# Side-chain swaps in a minibinder for an S4 domain protein

The target is an RNA-binding S4 domain-containing protein from Hyphomicrobiales.

Target sequence: MDRQRLDKWLWHARIVKTRVDAAALVAKGRVRINGMRQTSPGHAVKADDVLTIALDSRVRVLKVTGFVDRRGDAAAGRAIYADLQTPPE

Starting binder sequence: SEQEREIKKLVALLESILGDPKMDRDFKRDAVSMIEDLMKHGDEVSVSDLKSYTQKFKNTFEFLKRLQQ

The predicted pose of the binder on its target:
Amino acid sequence: MDRQRLDKWLWHARIVKTRVDAAALVAKGRVRINGMRQTSPGHAVKADDVLTIALDSRVRVLKVTGFVDRRGDAAAGRAIYADLQTPPE
Amino acid sequence: SEQEREIKKLVALLESILGDPKMDRDFKRDAVSMIEDLMKHGDEVSVSDLKSYTQKFKNTFEFLKRLQQ
Repeated sequence: MDRQRLDKWLWHARIVKTRVDAAALVAKGRVRINGMRQTSPGHAVKADDVLTIALDSRVRVLKVTGFVDRRGDAAAGRAIYADLQTPPE
Repeated sequence: SEQEREIKKLVALLESILGDPKMDRDFKRDAVSMIEDLMKHGDEVSVSDLKSYTQKFKNTFEFLKRLQQ
């Protein structure tokens, strides 16, 4: 797997709680890919894309490092991105 | 729009700063703060100010990159 819908990826990474919330976040213009605002929830993200995500309480800046075919646990979600704001200790 | 093009440029630059594992921690913090301001209030920032911010971050980024060598 080398790409995935943006809304599905955000949900798999556990950035948002539900697939519907992910699609709404994208449609509202709250997500940028490599600097460019993306409003299409079905837009494909690829490995090494950098996402900037404006959540209600914070902004996330994430590098896509992988994909999964289902929403797993929190560790599975963290495994498909690198958080560029808070590098791992 | 010209504003959106400038926001895209600035966000991409800030993301590059954050993606550099050797980059100064305080500068990364400044980059995060700017991204937060842009995502919340970017539509209210003039094109002139956006260009100024881009040049300031770019100049600092280039300077700090030189110091890594």

Every structure and binding effect described here is computed rather than measured.

## Step 1: E4D

What happens when Glu4, in the binder's first helix, becomes aspartate?

Prediction: The swap is expected to reduce affinity sharply relative to the starting design, which remains the baseline. Glu4 forms salt bridges with target Arg32 and Arg37, whereas the variant has no reliable placement. Aspartate keeps the charge but is one carbon shorter, so reach probably matters.

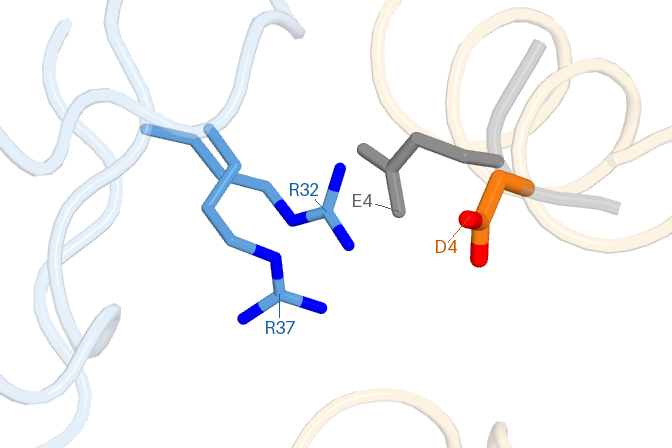
E4D beside target Arg32 and Arg37, with the old side chain gray, the new one orange and target residues blue. Only one of the repeated predictions is pictured each time, with dashes for its possible hydrogen bonds; the discussion ignores those that don't recur across predictions.

## Step 2: E15S

How does serine fare in place of Glu15, further along the same helix?

Prediction: Predicted affinity falls steeply. Glu15 hydrogen-bonds to the target's Thr52 and Gly35 backbone while resting against its Val50. Serine keeps only the Val50 contact, its hydroxyl apparently too close to the helix to reach either polar partner.

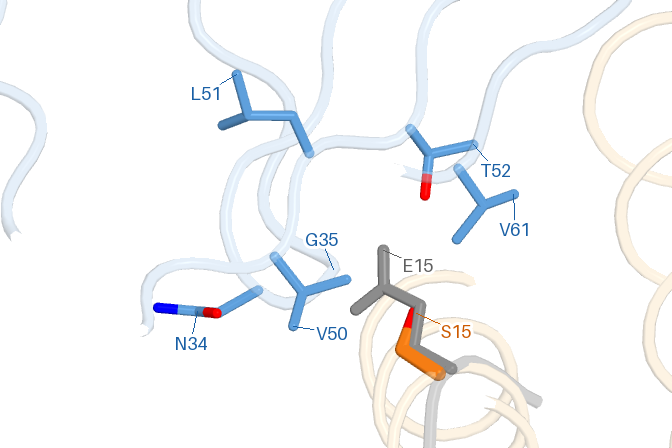
E15S with target Gly35, Val50 and Thr52.

## Step 3: E36M+M39Y

What if the binder's second helix takes methionine at 36 and tyrosine at 39?

Prediction: The pair is far inferior by the score. In the baseline, Glu36 lies against target Val59, and Met39 nestles among target Arg32, Thr52, Ala54 and Val59. The variant cannot be placed with confidence. A rigid ring may fit poorly where flexible methionine sits, but the two effects are not separated.

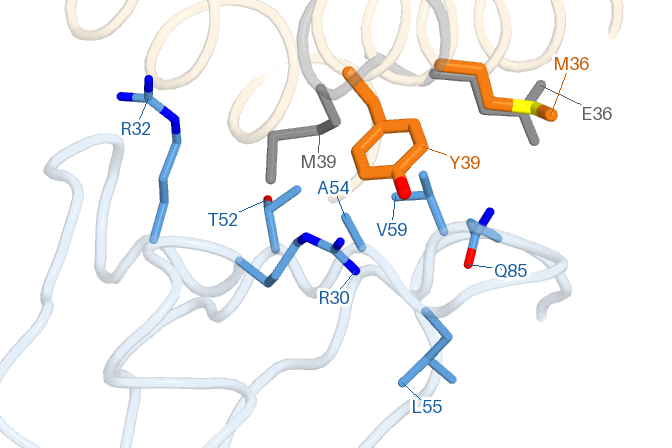
E36M+M39Y overlaid on the baseline pose, near target Arg32, Thr52, Ala54 and Val59.

## Step 4: V11N

What follows from replacing Val11 in the first helix with asparagine?

Prediction: The design is much less likely to bind, by the model. Val11 sits against target Arg32 and Gly35, and no dependable complex emerges with asparagine. One plausible cost is burying a polar amide without suitable hydrogen-bond partners.

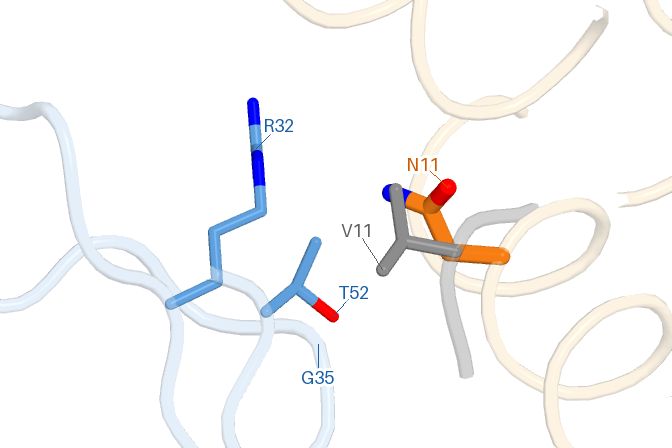
V11N beside target Arg32, Gly35 and Thr52.

## Step 5: E4Q+I35T

How does the binder respond to glutamine at 4 together with threonine at 35?

Prediction: These swaps are predicted to diminish binding greatly, and the variant's position is uncertain. Glutamine removes the charge that pairs with target Arg32 and Arg37. Threonine is smaller and more polar than Ile35, which meets target Val61 from the second helix. Either change could be responsible.

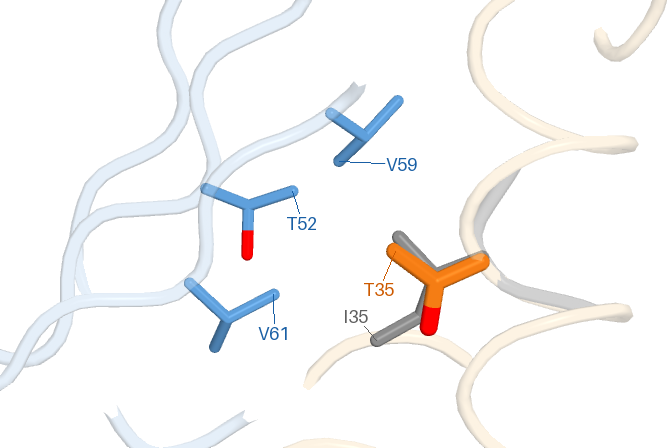
I35T overlaid on the baseline pose, near target Thr52, Val59 and Val61.

## Step 6: V11L+M39Q

What about leucine at binder position 11 combined with glutamine at 39?

Prediction: Predicted affinity falls a long way. Val11 and Met39 both touch target Arg32, from different helices, and the variant finds no convincing fit. Leucine's bulk or glutamine's polarity might disturb this shared patch, though neither can be singled out.

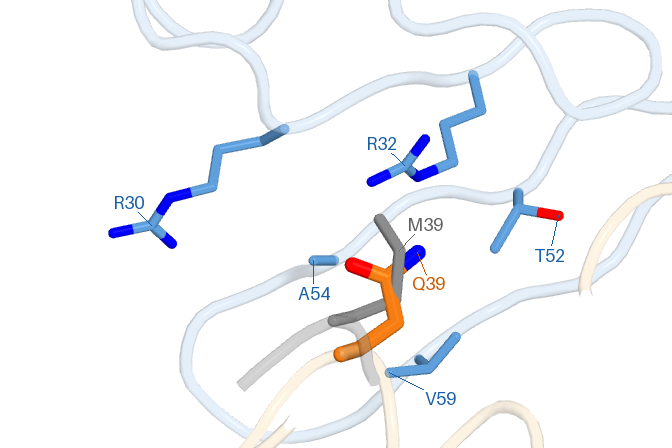
M39Q among target Arg32, Thr52, Ala54 and Val59.

## Step 7: E15Y

What does tyrosine do in place of the binder's Glu15?

Prediction: It is expected to reduce affinity severely. The resulting complex is too uncertain to supply contacts. Tyrosine has length and a hydroxyl, but its broad ring probably cannot reproduce glutamate's hydrogen bonds to target Gly35 and Thr52.

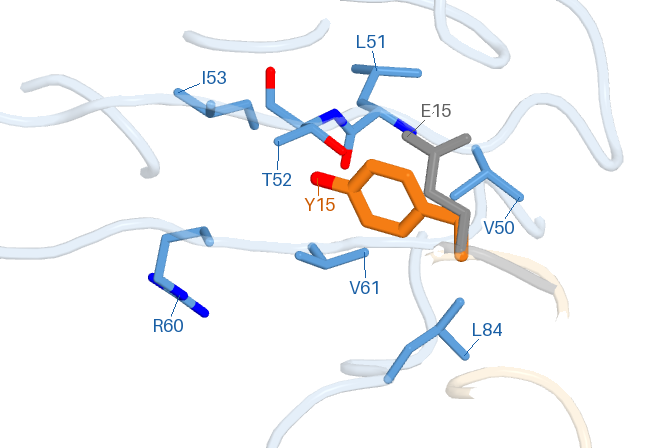
E15Y overlaid on the baseline pose, near target Val50, Thr52 and Val61.

## Step 8: V32G

What happens if Val32, in the binder's second helix, loses its side chain?

Prediction: Glycine is predicted to boost binding, and V32G enters the baseline. Both residues merely graze target Gln85, but binder Glu36 gains a hydrogen bond to that glutamine. This might help, though the contacts at position 32 itself explain little, and glycine usually destabilizes helices.

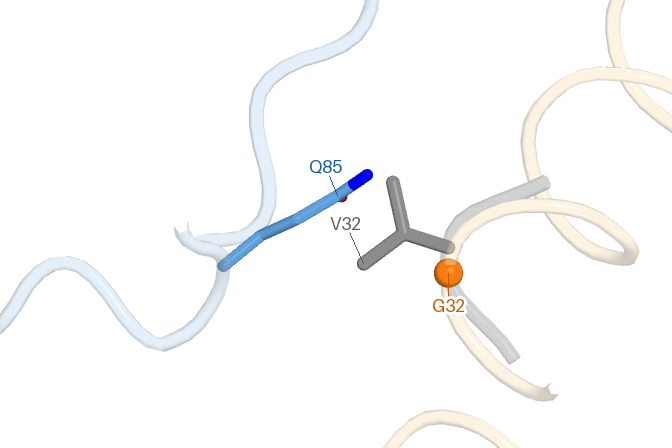
V32G beside target Gln85.

## Step 9: D37L+K40F

How do leucine and phenylalanine compare with the charged Asp37 and Lys40 in the second helix?

Prediction: Predicted affinity rises, and both swaps are carried forward. Lys40 has no lasting target contact, whereas Phe40 lies against target Ala54, Arg58 and Val59. Binder position 37 makes no steady contact either way, and the hydrogen bond from Glu36 to target Gln85 disappears. The ring's new packing is the likelier cause, although this step does not isolate it.

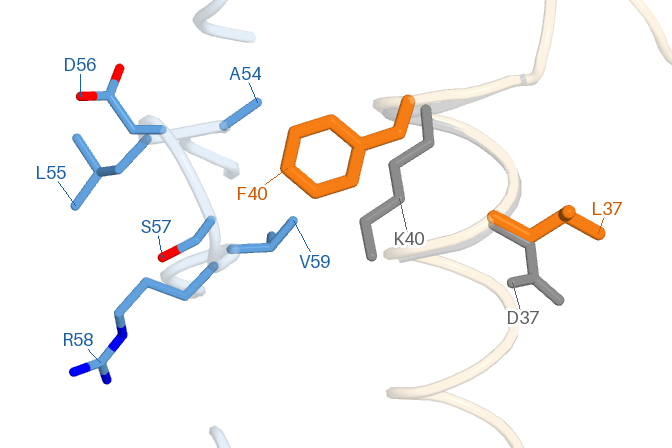
D37L+K40F with the target stretch from Ala54 to Val59.

## Step 10: L18I+I35Y

What if binder Leu18 becomes isoleucine while Ile35 becomes tyrosine?

Prediction: By the model, this variant is far less likely to bind. The original residues approach target Val61 from separate helices, with Leu18 also touching target Leu84. No trustworthy arrangement emerges after the swaps. Altered branching, a bulky ring or both may spoil this hydrophobic cluster.

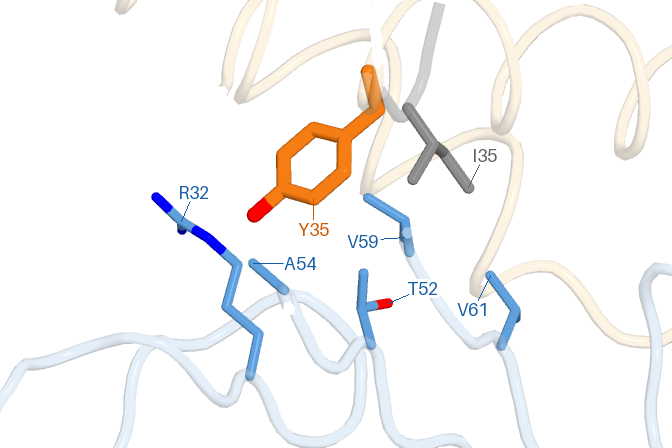
I35Y near target Thr52, Val59 and Val61.

## Step 11: K8L

How does leucine perform in place of Lys8 in the first helix?

Prediction: It is inferior by the score, so lysine stays. Both side chains rest on target Gly35 and Met36, and binder Phe40 even adds a contact with target Ser57. The contacts do not explain the decline.

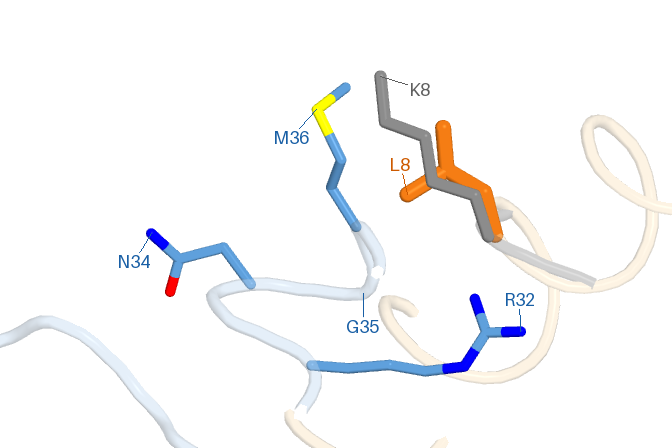
K8L beside target Gly35 and Met36.

## Step 12: G32V

What comes of returning valine to binder position 32?

Prediction: Predicted affinity is about unchanged, and the baseline keeps glycine. Either residue only brushes target Gln85. Elsewhere, binder Phe40 gains target Ser57 while binder Ile35 loses target Val61. Glycine's earlier advantage seems to depend on the surrounding sequence, which has since changed.

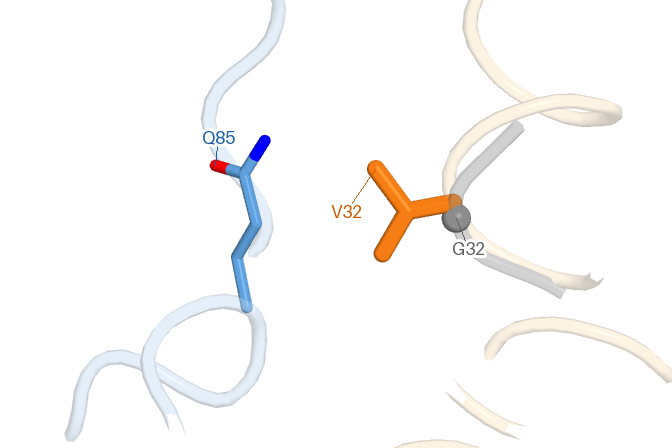
G32V beside target Gln85.

## Step 13: E4D

How does aspartate at binder position 4 fare in the present baseline?

Prediction: Again it is predicted to diminish binding sharply. This time the contacts can be compared: Asp4 keeps the salt bridge to target Arg37 but loses the one to target Arg32. That supports the inference that engaging both arginines takes glutamate's extra length.

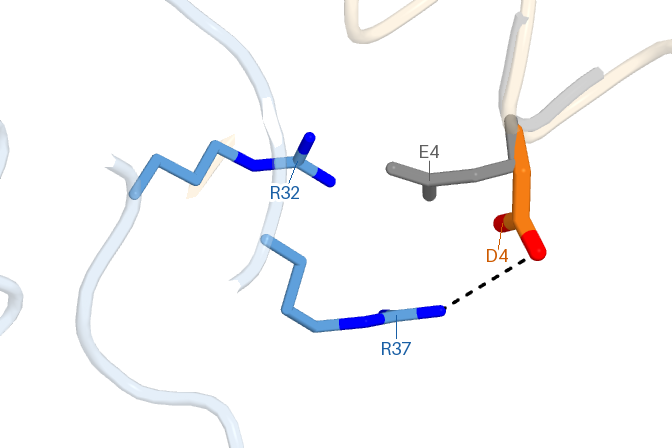
E4D with target Arg32 and Arg37.

## Step 14: F40L

What happens when the binder's aromatic Phe40 becomes leucine?

Prediction: The swap is expected to reduce affinity greatly. Leucine maintains none of the ring's contacts with target Ala54, Arg58 and Val59, and a new hydrogen bond from the binder's Gly32 backbone to target Gln85 does not compensate. Hydrophobicity alone appears insufficient here without the ring's reach and broad face.

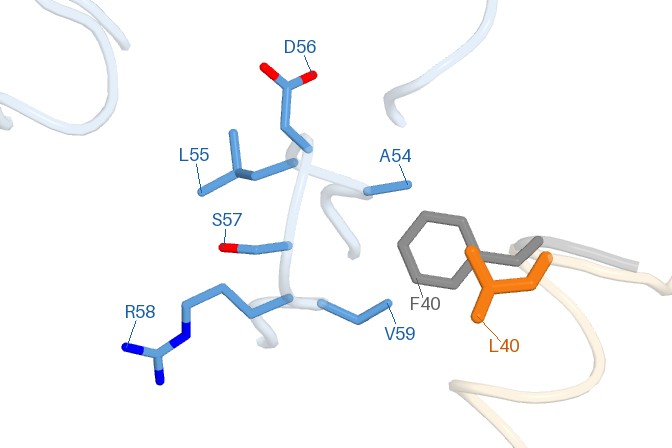
F40L near target Ala54, Arg58 and Val59.

## Step 15: K8S

What does a small, polar serine do in place of binder Lys8?

Prediction: Serine is expected to enhance affinity and joins the baseline. Where lysine simply leans on target Gly35 and Met36, Ser8 hydrogen-bonds to the target's Arg32 and Gly35 backbone while still touching Met36. These bonds, which leucine's side chain cannot make, plausibly explain the gain better than loss of charge alone.

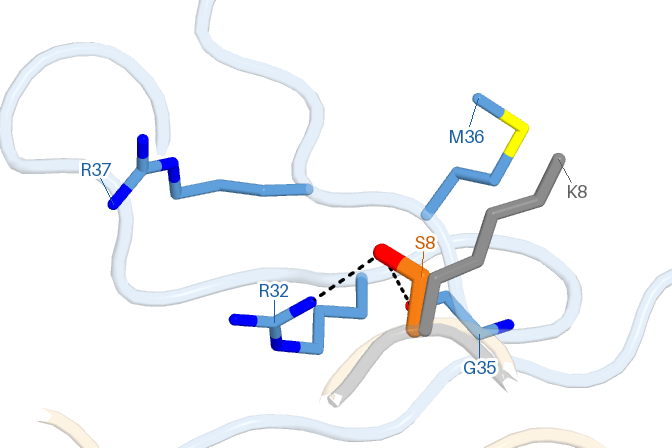
K8S with target Arg32, Gly35 and Met36.

## Step 16: E36M

What is the effect of methionine at binder position 36 on its own?

Prediction: The variant is roughly level by the score, so Glu36 stays. Both side chains contact target Val59, suggesting that the charge matters little. This points toward M39Y as the trouble in step 3, although the baseline there is different.

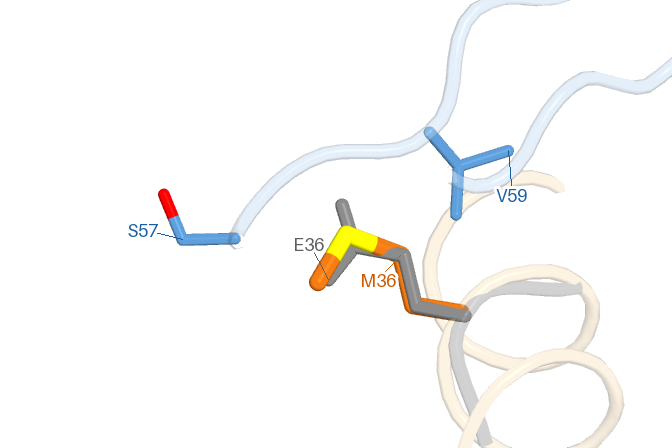
E36M beside target Ser57 and Val59.

## Step 17: G32F

What if binder Gly32 gives way to a large phenylalanine?

Prediction: The design is about as likely to bind as before, by the model, and glycine is retained. Glycine only skims target Gln85, while the ring settles against target Val59, Val61 and Gln85. Added contact does not always bring a predicted gain.

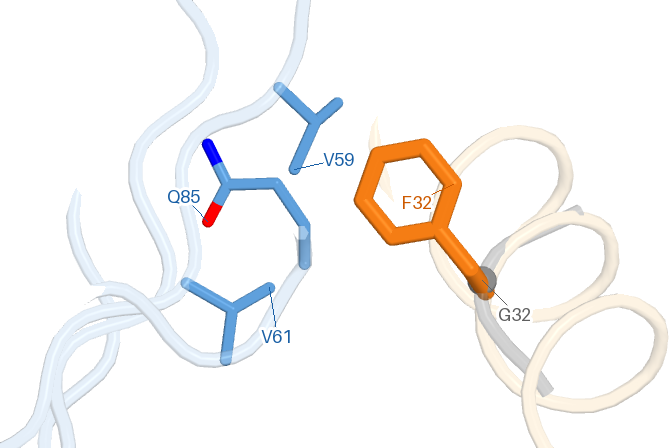
G32F near target Val59, Val61 and Gln85.

## Step 18: E4W+E15V

How does the first helix fare with tryptophan at 4 and valine at 15?

Prediction: Predicted affinity falls heavily. Trp4 rests on target Met36 instead of bridging the arginines. Val15 keeps target Val50 but loses glutamate's contact with target Asn34 and its hydrogen bonds to target Gly35 and Thr52. Nonpolar packing seems a poor substitute, though each swap's share is unknown.

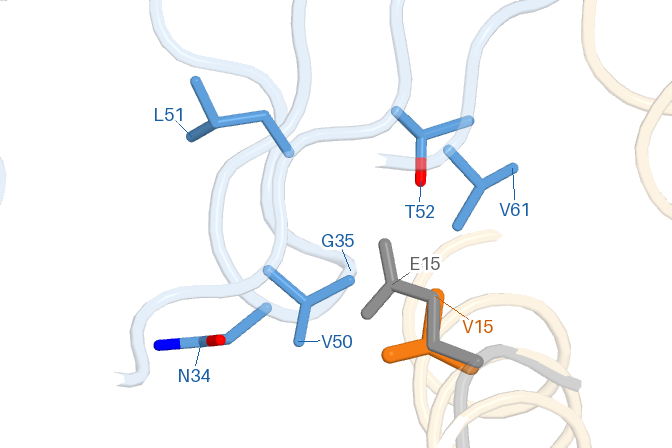
E15V with target Asn34, Gly35, Val50 and Thr52.

## Step 19: E15R

What follows from reversing the charge at binder position 15 with arginine?

Prediction: The variant is far inferior by the score, and its placement is unreliable. Glutamate's side chain accepts hydrogen bonds, whereas the longer arginine donates them, so it probably cannot serve the same partners at target Gly35 and Thr52.

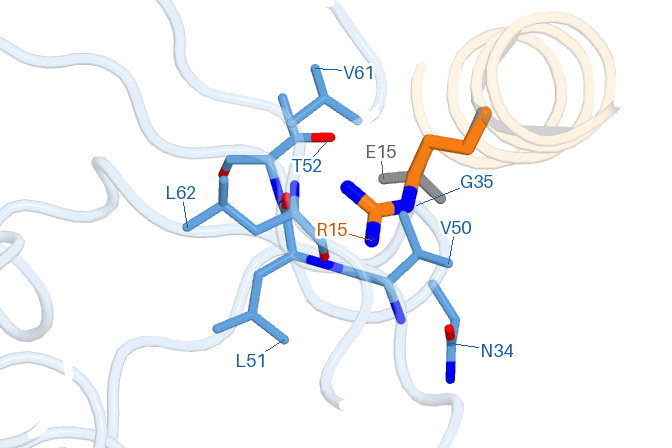
E15R overlaid on the baseline pose, near target Gly35, Val50 and Thr52.

## What does this target want from a binder?

The best design carries K8S+V32G+D37L+K40F. It is far superior to the start by the score, and its interface is predicted with confidence.

Final binder sequence: SEQEREISKLVALLESILGDPKMDRDFKRDAGSMIELLMFHGDEVSVSDLKSYTQKFKNTFEFLKRLQQ

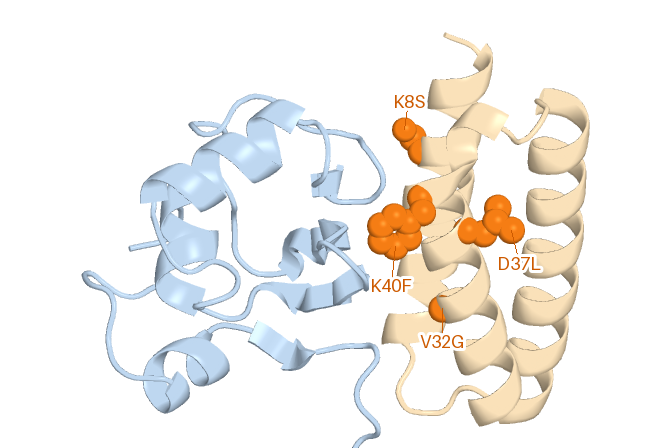
The final complex, with the target pale blue, the binder pale orange and side chains that differ from the start as orange spheres.

On the binder's first helix, the predictions favor precisely sized polar groups. Glu4 spans target Arg32 and Arg37, Ser8 bonds to the target's Arg32 and Gly35 backbone, and Glu15 links that backbone with target Thr52. Between them, the compact, nonpolar Val11 is preferred to asparagine.

On the second helix, they favor hydrophobic packing, with flexible Met39 and aromatic Phe40 covering the target around Ala54 and Val59. Binder Ile35 joins Leu18 of the first helix against target Val61. The evidence for Leu18, Ile35 and Met39 is less direct, since they change only in paired swaps. Binder positions 32 and 36 appear more tolerant.

The predictions argue against shortening or replacing Glu4 and Glu15, putting leucine at 8 or 40, and assuming that a larger contact surface is an improvement in itself.